Mutations in an antibody Fv modelled against ThiS

The target was the sulfur carrier protein ThiS from an Opitutales bacterium.

Target sequence: MGEEKDINILVNGKMFTVSFGKTVGGFLGEIGFNPERCVVEINLSAKKYADFKDLKLSDGDVLEVMSIVAGG

Starting Fv, numbered sequentially along each chain: VH: EVQLVESGGGLVQPGGSLRLSCAASGFTYNYYIAHWVRQAPGKGLEWVARINTGSGSTRYADSVKGRFTISADTSKNTAYLQMNSLRAEDTAVYYCARAVSYDDDGNNALDYWGQGTLVTVSS VL: DIQMTQSPSSLSASVGDRVTITCRASQDISEDGDNYLAWYQQKPGKAPKLLIYWADFLQSGVPSRFSGSGSGTDFTLTISSLQPEDFATYYCQQYLDLPLTFGQGTKVEIK

Predicted starting complex, target first:
């Protein structure tokens, strides 16, 4: 009953409540970022899609998401 | 597993009313965007309305504005479409669909859809 | 409103064929380098299923034989090797502005 809990994370300072087990890649795609065109800082480490797509979110994670803007 | 289940469709005469429900389960977000999209028999897809379940912000297609009202009850994880002053051209399968958006008023693709509920407006 | 026009309206193909469907928006549906275009598959009696968003990004669980391309106003859905379960109607959809608008659909039939 308490094995899978909702978790709370920050994305660019905005709080989200999400299901346990959600991946960073899946989550960002669901909330409207283009995951292949993002760089995500997680725990002071910047990651691209290949490195974060299957990374699991944890309670208390702080994500700083930057979209890659083509050609200005 | 994300599930959206519509209910409330049926046969109604022109000028009548129906209320559709969309019960959502299998996901947790502090809010999401609920959409209604309809498909007339043998026709394509037409967007009807959306509500941000967090802010309560609503938007409607011009063809239904003033006649349809979208609402949500977050305690039941359910969105509703109140349809008044129904017309023959409102006959369609009504789908609810989900989007999640970082921006409260932002648009996104409709990643999960319900099975649809048929509304027939005929005398 | 942004109008979406698909071509062709229908096609017949055999298992193993490469299938291409095009979609044209009445105005540019890009912003900051992102194309606000989705593709859906719909089988008879079923709801649409999201295949691709951002024009070229596959939804989770969608087979890699599906791909999207294009930018601005012109977009393409490709099925590299058609499978029996791919016979369906396909819709493009823009989500840059409300109202959300869909193409008229492309029916892919078994030859």

All structures and effects on binding were computed, and none has been tested by experiment.

In trial 1, under VH S101Q and VH D104S, predicted binding was far worse than for the starting design. In CDR-H3, S101 had only grazed target I31, while D104 had formed a salt bridge with target K14. The variant could not be placed reliably on the target. Losing the charge pair may have hurt, as may the longer glutamine, but the two were not separated.

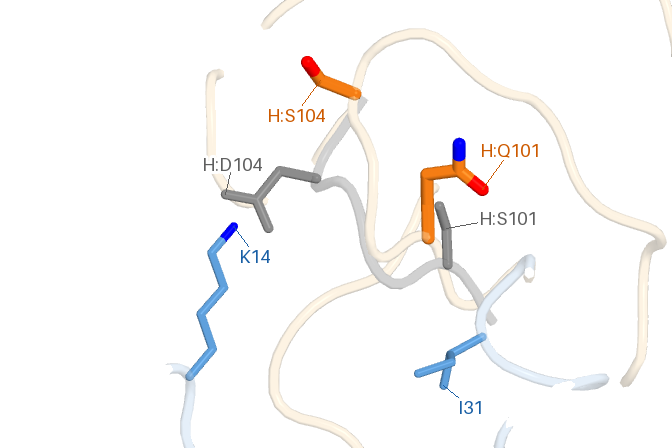
VH S101Q and VH D104S near target K14 and I31, with old side chains in gray, new ones in orange and target residues in blue. Here and below, any dashes link polar atoms that lie close in one sampled model; only those that persist from model to model count as bonds in the text.

In trial 2, the binder bearing VH Y102H and VL D56S was predicted to engage the target more tightly than the starting design. Y102 in CDR-H3 had lain against target V11, K14, F16, I31 and F33. The smaller histidine kept to I31 and F33, retained the backbone pairing with I31 and added a hydrogen bond to that residue's backbone. In CDR-L2, D56 had made no steady contact, and serine brushed target E36.

Elsewhere, VH N30 lost its hydrogen bonds to the backbone of target M15 and T17, and VL W54 left target G32. VH T28 now bonded to the T17 backbone, and VH Y29 gained packing against target F16 and E30. The Fv seemed to have settled a little differently, and both mutations were carried forward.

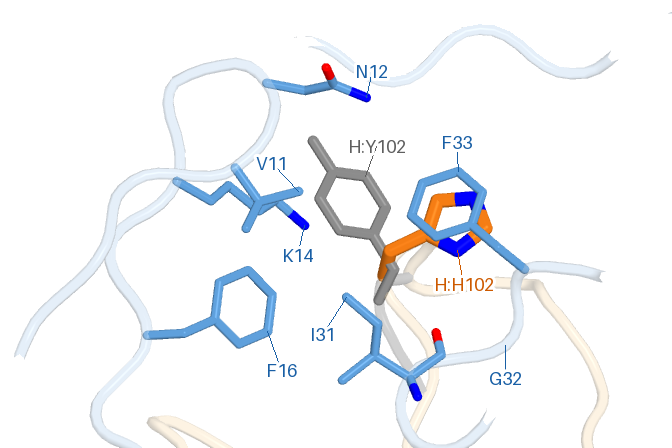
VH Y102H with target V11, K14, F16, I31 and F33.

According to the prediction for trial 3, the VL Y53W variant bound far worse than the best design so far. This framework tyrosine had rested on G29 in a target helix, and tryptophan gave no dependable model of the complex. Glycine lets a ring approach the backbone closely, which may have left no room for a larger one.

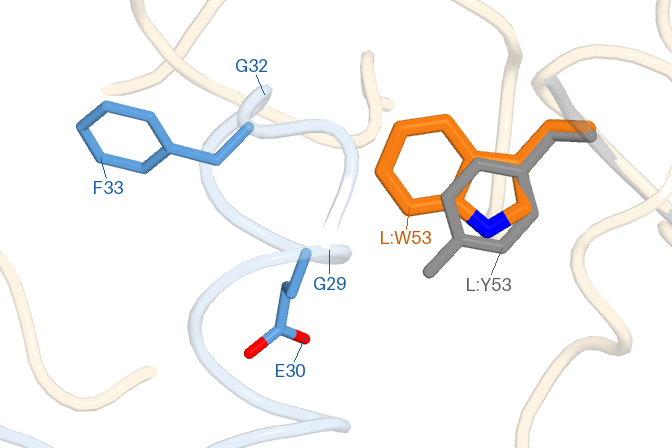
VL Y53W laid onto the earlier design's pose, beside target G29, E30, G32 and F33.

For trial 4, VL D32G with VL D34E, the predicted outcome was a large loss of affinity. In CDR-L1, the backbone of D32 had hydrogen-bonded to target R37. D34 had formed a salt bridge with that arginine and both bonded to and packed against target N34. The variant's position was uncertain. Glutamate kept the charge but lengthened its reach, and glycine may have loosened the loop.

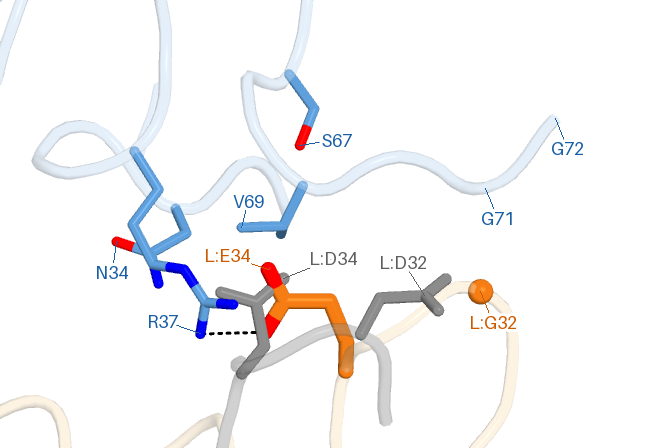
VL D32G and VL D34E with target N34, R37 and V69.

With VH V100S in trial 5, predicted affinity fell steeply. The CDR-H3 valine had packed against I31 of the target helix, and the serine variant found no convincing placement. A small polar side chain was probably a poor substitute in this hydrophobic contact.

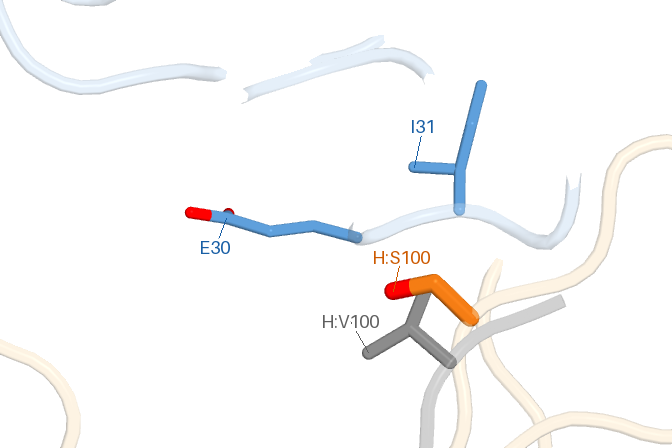
VH V100S beside target E30 and I31.

When VH Y31F and VL D34F were made in trial 6, predicted recognition of the target deteriorated sharply. Y31 in CDR-H1 had by then only skimmed target K14, whereas D34 had held target N34 and R37. No trustworthy complex emerged. Phenylalanine could supply neither the aspartate's charge nor its hydrogen bond, making D34F the likelier cause, though the lost tyrosine hydroxyl could not be excluded.

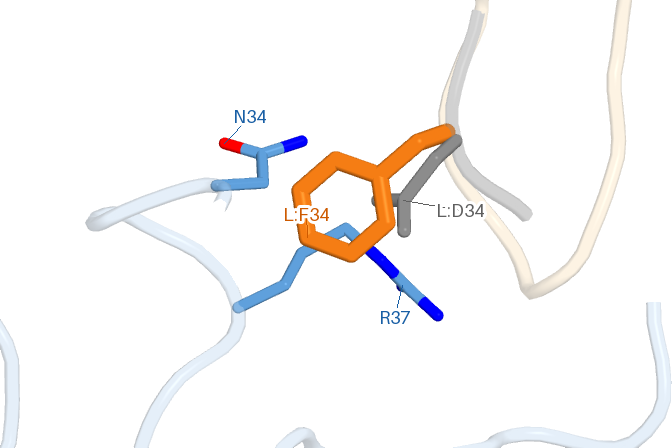
VL D34F laid onto the earlier design's pose, with target N34 and R37.

In trial 7, under VH N30D and VL F57L, predicted binding was better than for the best design so far. N30 in CDR-H1 had made only a glancing contact with target M15, and aspartate made no lasting one. In CDR-L2, leucine packed against target P35, E36 and Y49, just as phenylalanine had, so that patch did not appear to need an aromatic ring. The contacts did not explain the gain or assign it to either mutation. Both were kept.

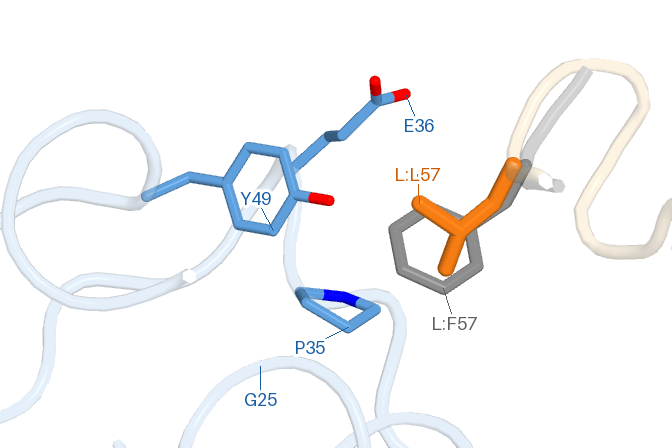
VL F57L against target P35, E36 and Y49.

In trial 8, the binder bearing VH S101G and VL W54E was predicted to engage the target far less tightly than the best design so far. S101 had been marginal against target I31, but W54 in CDR-L2 had covered target F33 and N34 and hydrogen-bonded to the F33 backbone. The model could not settle on a binding position. Glutamate lacked both the broad ring and its hydrogen-bond donor, a plausible cause, although glycine may also have made CDR-H3 too flexible.

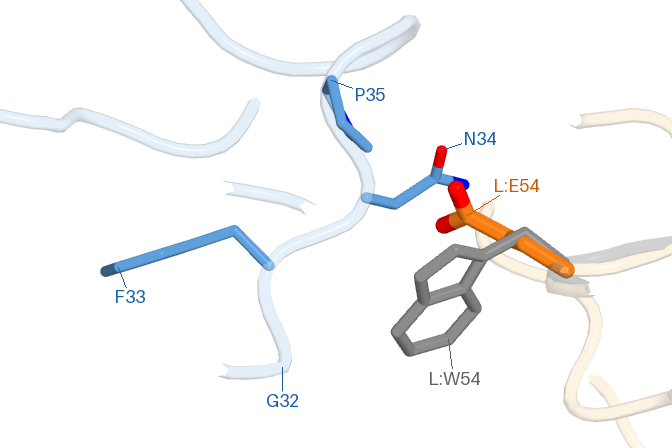
VL W54E laid onto the earlier design's pose, with target G32, F33, N34 and P35.

According to the prediction for trial 9, the variant with VL G33A and VL D34E bound worse than the best design so far. Alanine, like glycine, made only faint contact with target R37. Glutamate lay against target N34 and R37 without the aspartate's hydrogen bond or salt bridge. This suggested that a negative charge needed the right reach to be useful here, though the alanine may have shared in the loss.

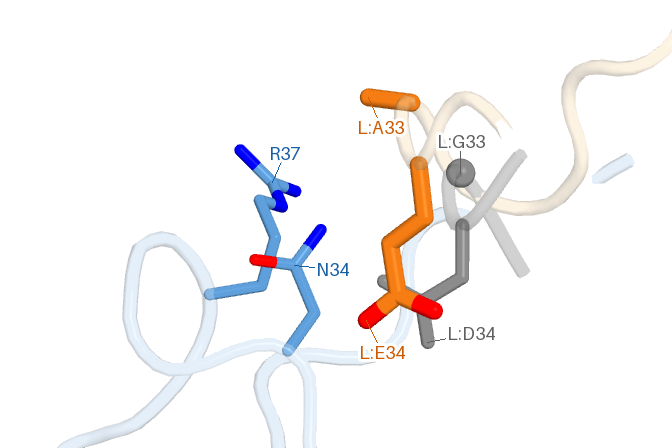
VL G33A and VL D34E with target N34 and R37.

For trial 10, VL G33V alone, the predicted outcome was a loss of affinity. Valine packed against target R37, which glycine had scarcely reached, so the added contact did not account for the result. CDR-L1 may have relied on a backbone shape that glycine adopts easily, which would also fit the preceding alanine variant.

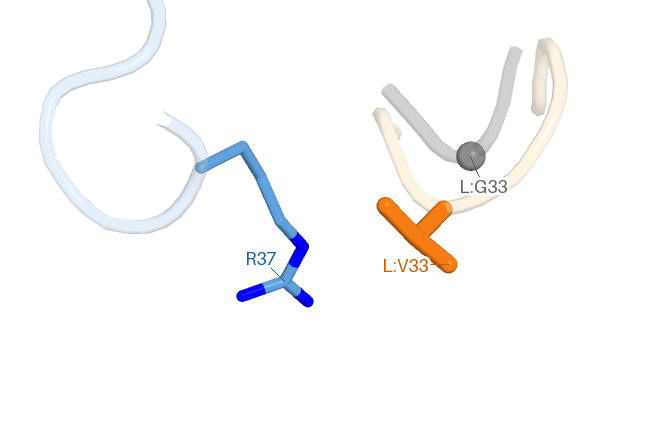
VL G33V beside target R37.

With VH Y29K and VL W54Y in trial 11, predicted affinity dropped far below that of the best design so far. Y29 in CDR-H1 had nestled among target F16, F27, E30 and I31 and hydrogen-bonded to E30. W54 had covered the target loop at F33 and N34. The variant had no reliable placement. Lysine could in principle pair with E30 but would fill the hydrophobic site poorly, and tyrosine could not reproduce the indole's shape. Either change might have been responsible.

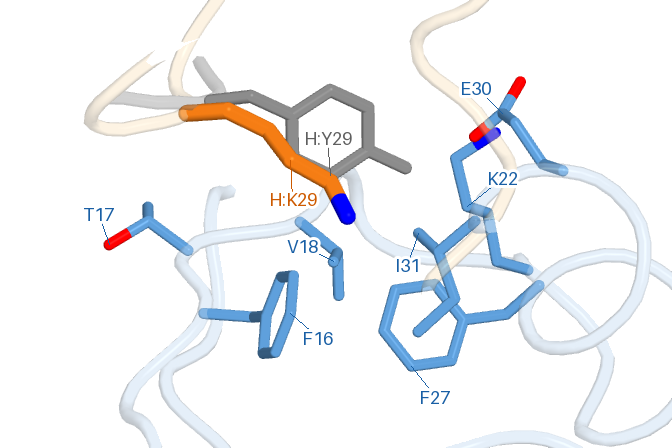
VH Y29K laid onto the earlier design's pose, among target F16, F27, E30 and I31.

When VL D34E and VL L57W were made in trial 12, predicted recognition deteriorated greatly. The aspartate had been anchored to target N34 and R37, and the leucine had fitted against target P35, E36 and Y49. The resulting complex was too uncertain to read. Tryptophan may have overfilled a patch that accepted leucine and phenylalanine, but D34E had also been present in earlier losses.

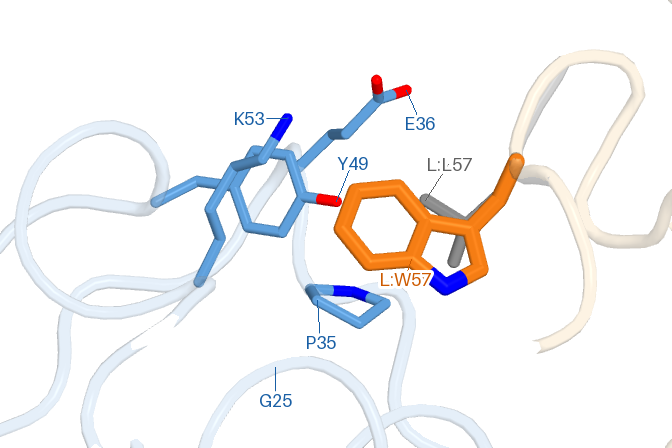
VL L57W laid onto the earlier design's pose, with target P35, E36 and Y49.

In trial 13, under VL S56D, predicted binding was essentially unaffected. Serine had by then formed a hydrogen bond with target E36, and restoring aspartate put a like charge near that glutamate. The exchange looked unfavorable but mattered little, perhaps because the site was open to solvent. It also suggested that VH Y102H had supplied most of the gain in trial 2. Serine was retained.

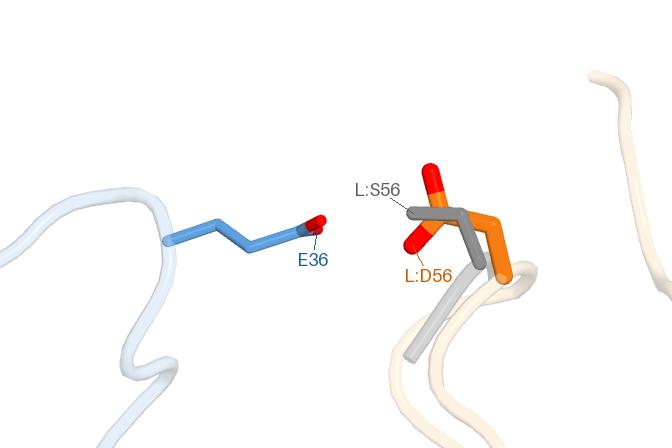
VL S56D beside target E36.

In trial 14, the binder bearing VH Y112G and VL D34S was predicted to engage the target much less tightly than the best design so far. Y112 in CDR-H3 had lightly touched target E30, and glycine made no steady contact. Serine preserved the hydrogen bond to target N34 but lost the packing there and the salt bridge to target R37. That pointed again to the aspartate, although removing the tyrosine could also have unsettled CDR-H3.

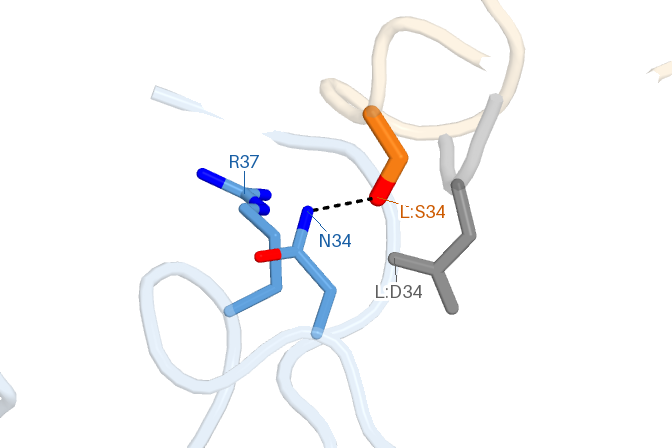
VL D34S with target N34 and R37.

According to the prediction for trial 15, the VH R98N variant bound far worse than the best design so far. R98, at the base of CDR-H3, had formed a salt bridge with target E30, and the asparagine variant could not be positioned with any certainty. The short, neutral side chain may have left E30 and the nearby VH D111 without a countercharge, or withdrawn support from the loop.

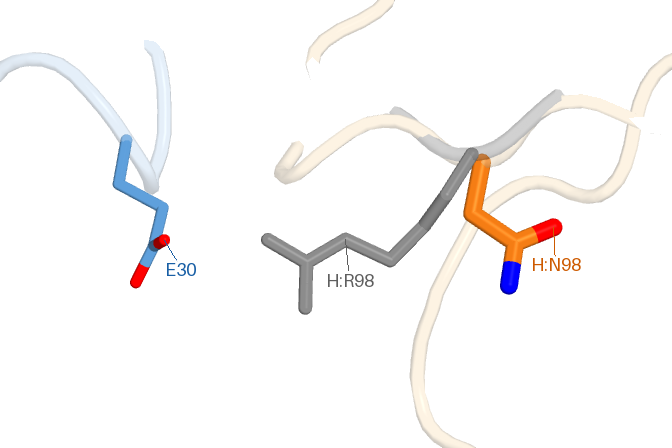
VH R98N laid onto the earlier design's pose, near target E30.

For trial 16, VH D111F, the predicted outcome was a gain of affinity. The CDR-H3 aspartate had sat close to the like charge of target E30, whereas phenylalanine packed against G29 and E30 on the target helix. VH Y112 also gained packing and a hydrogen bond with E30, while VH R98 lost its salt bridge to it. Relief of repulsion and closer packing apparently outweighed that loss, so the bridge itself was not indispensable. The mutation was carried forward.

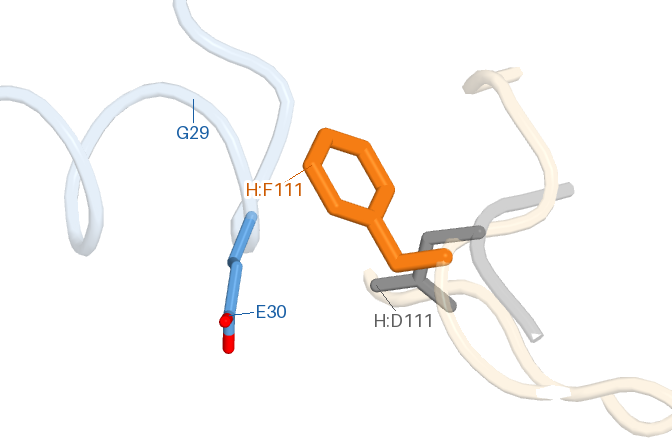
VH D111F against target G29 and E30.

With VH V100R and VH N108Q in trial 17, predicted affinity fell a long way. Arginine still packed against target I31 and reached the backbone of target T17. Glutamine traded the asparagine's hydrogen bonds to the backbone of target G29 and E30 for bonding and packing at target G32. VH H102 gained packing on I31, but VH T28 lost its bond to T17, and VH Y29 left target F16 and F27. The longer CDR-H3 side chains appeared to have disturbed the seating of CDR-H1, though neither was tried alone.

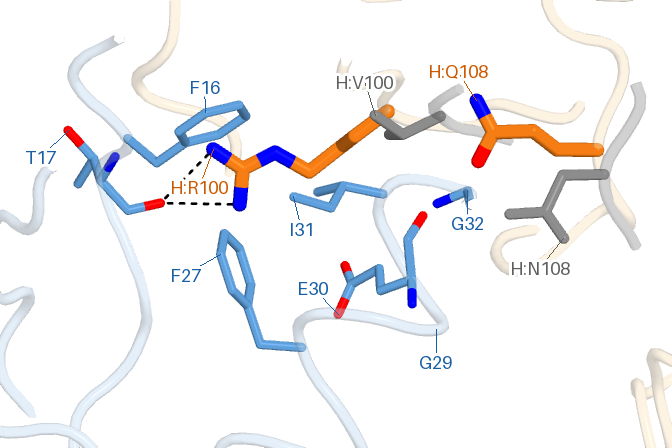
VH V100R and VH N108Q with target F16, T17, F27, G29, E30, I31 and G32.

The best design overall came from trial 16 and carried VH N30D, Y102H and D111F with VL D56S and F57L. Its interface was modelled with confidence, and it was predicted to bind far better than the starting design.

Final sequence: VH: EVQLVESGGGLVQPGGSLRLSCAASGFTYDYYIAHWVRQAPGKGLEWVARINTGSGSTRYADSVKGRFTISADTSKNTAYLQMNSLRAEDTAVYYCARAVSHDDDGNNALFYWGQGTLVTVSS VL: DIQMTQSPSSLSASVGDRVTITCRASQDISEDGDNYLAWYQQKPGKAPKLLIYWASLLQSGVPSRFSGSGSGTDFTLTISSLQPEDFATYYCQQYLDLPLTFGQGTKVEIK

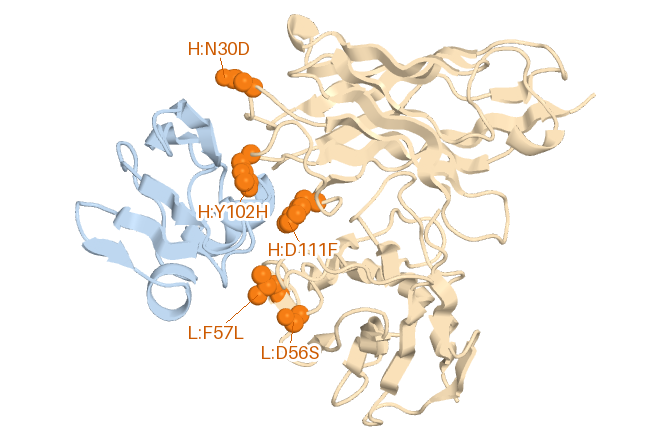
The whole final complex, with the target in pale blue, the binder in pale orange and side chains that differ from the start as orange spheres.

The predictions favored a binder that closely covered the target's G29 to I31 helix segment and the loop after it. On VH, that meant aromatic Y29 against target F16, F27 and I31, compact hydrophobic V100 on I31, and H102 pairing with the I31 backbone. Target E30 was best met by packing from F111 and hydrogen bonds from Y29 and Y112. R98 was worth keeping, although its final role was unclear, and T28 and N108 supplied polar groups for the target backbone.

On VL, the favored residues were Y53 over target G29, W54 on target F33 and N34, and a medium-sized hydrophobe at 57 against target P35, E36 and Y49. CDR-L1 did best with glycine at 33 and a short acidic side chain at 34 facing target N34 and R37, although D34 was never changed alone. The predictions argued against an acid at VH 111, serine at VH 100, asparagine at VH 98, and added bulk at VL 33 or 53, while a like charge at VL 56 was tolerated.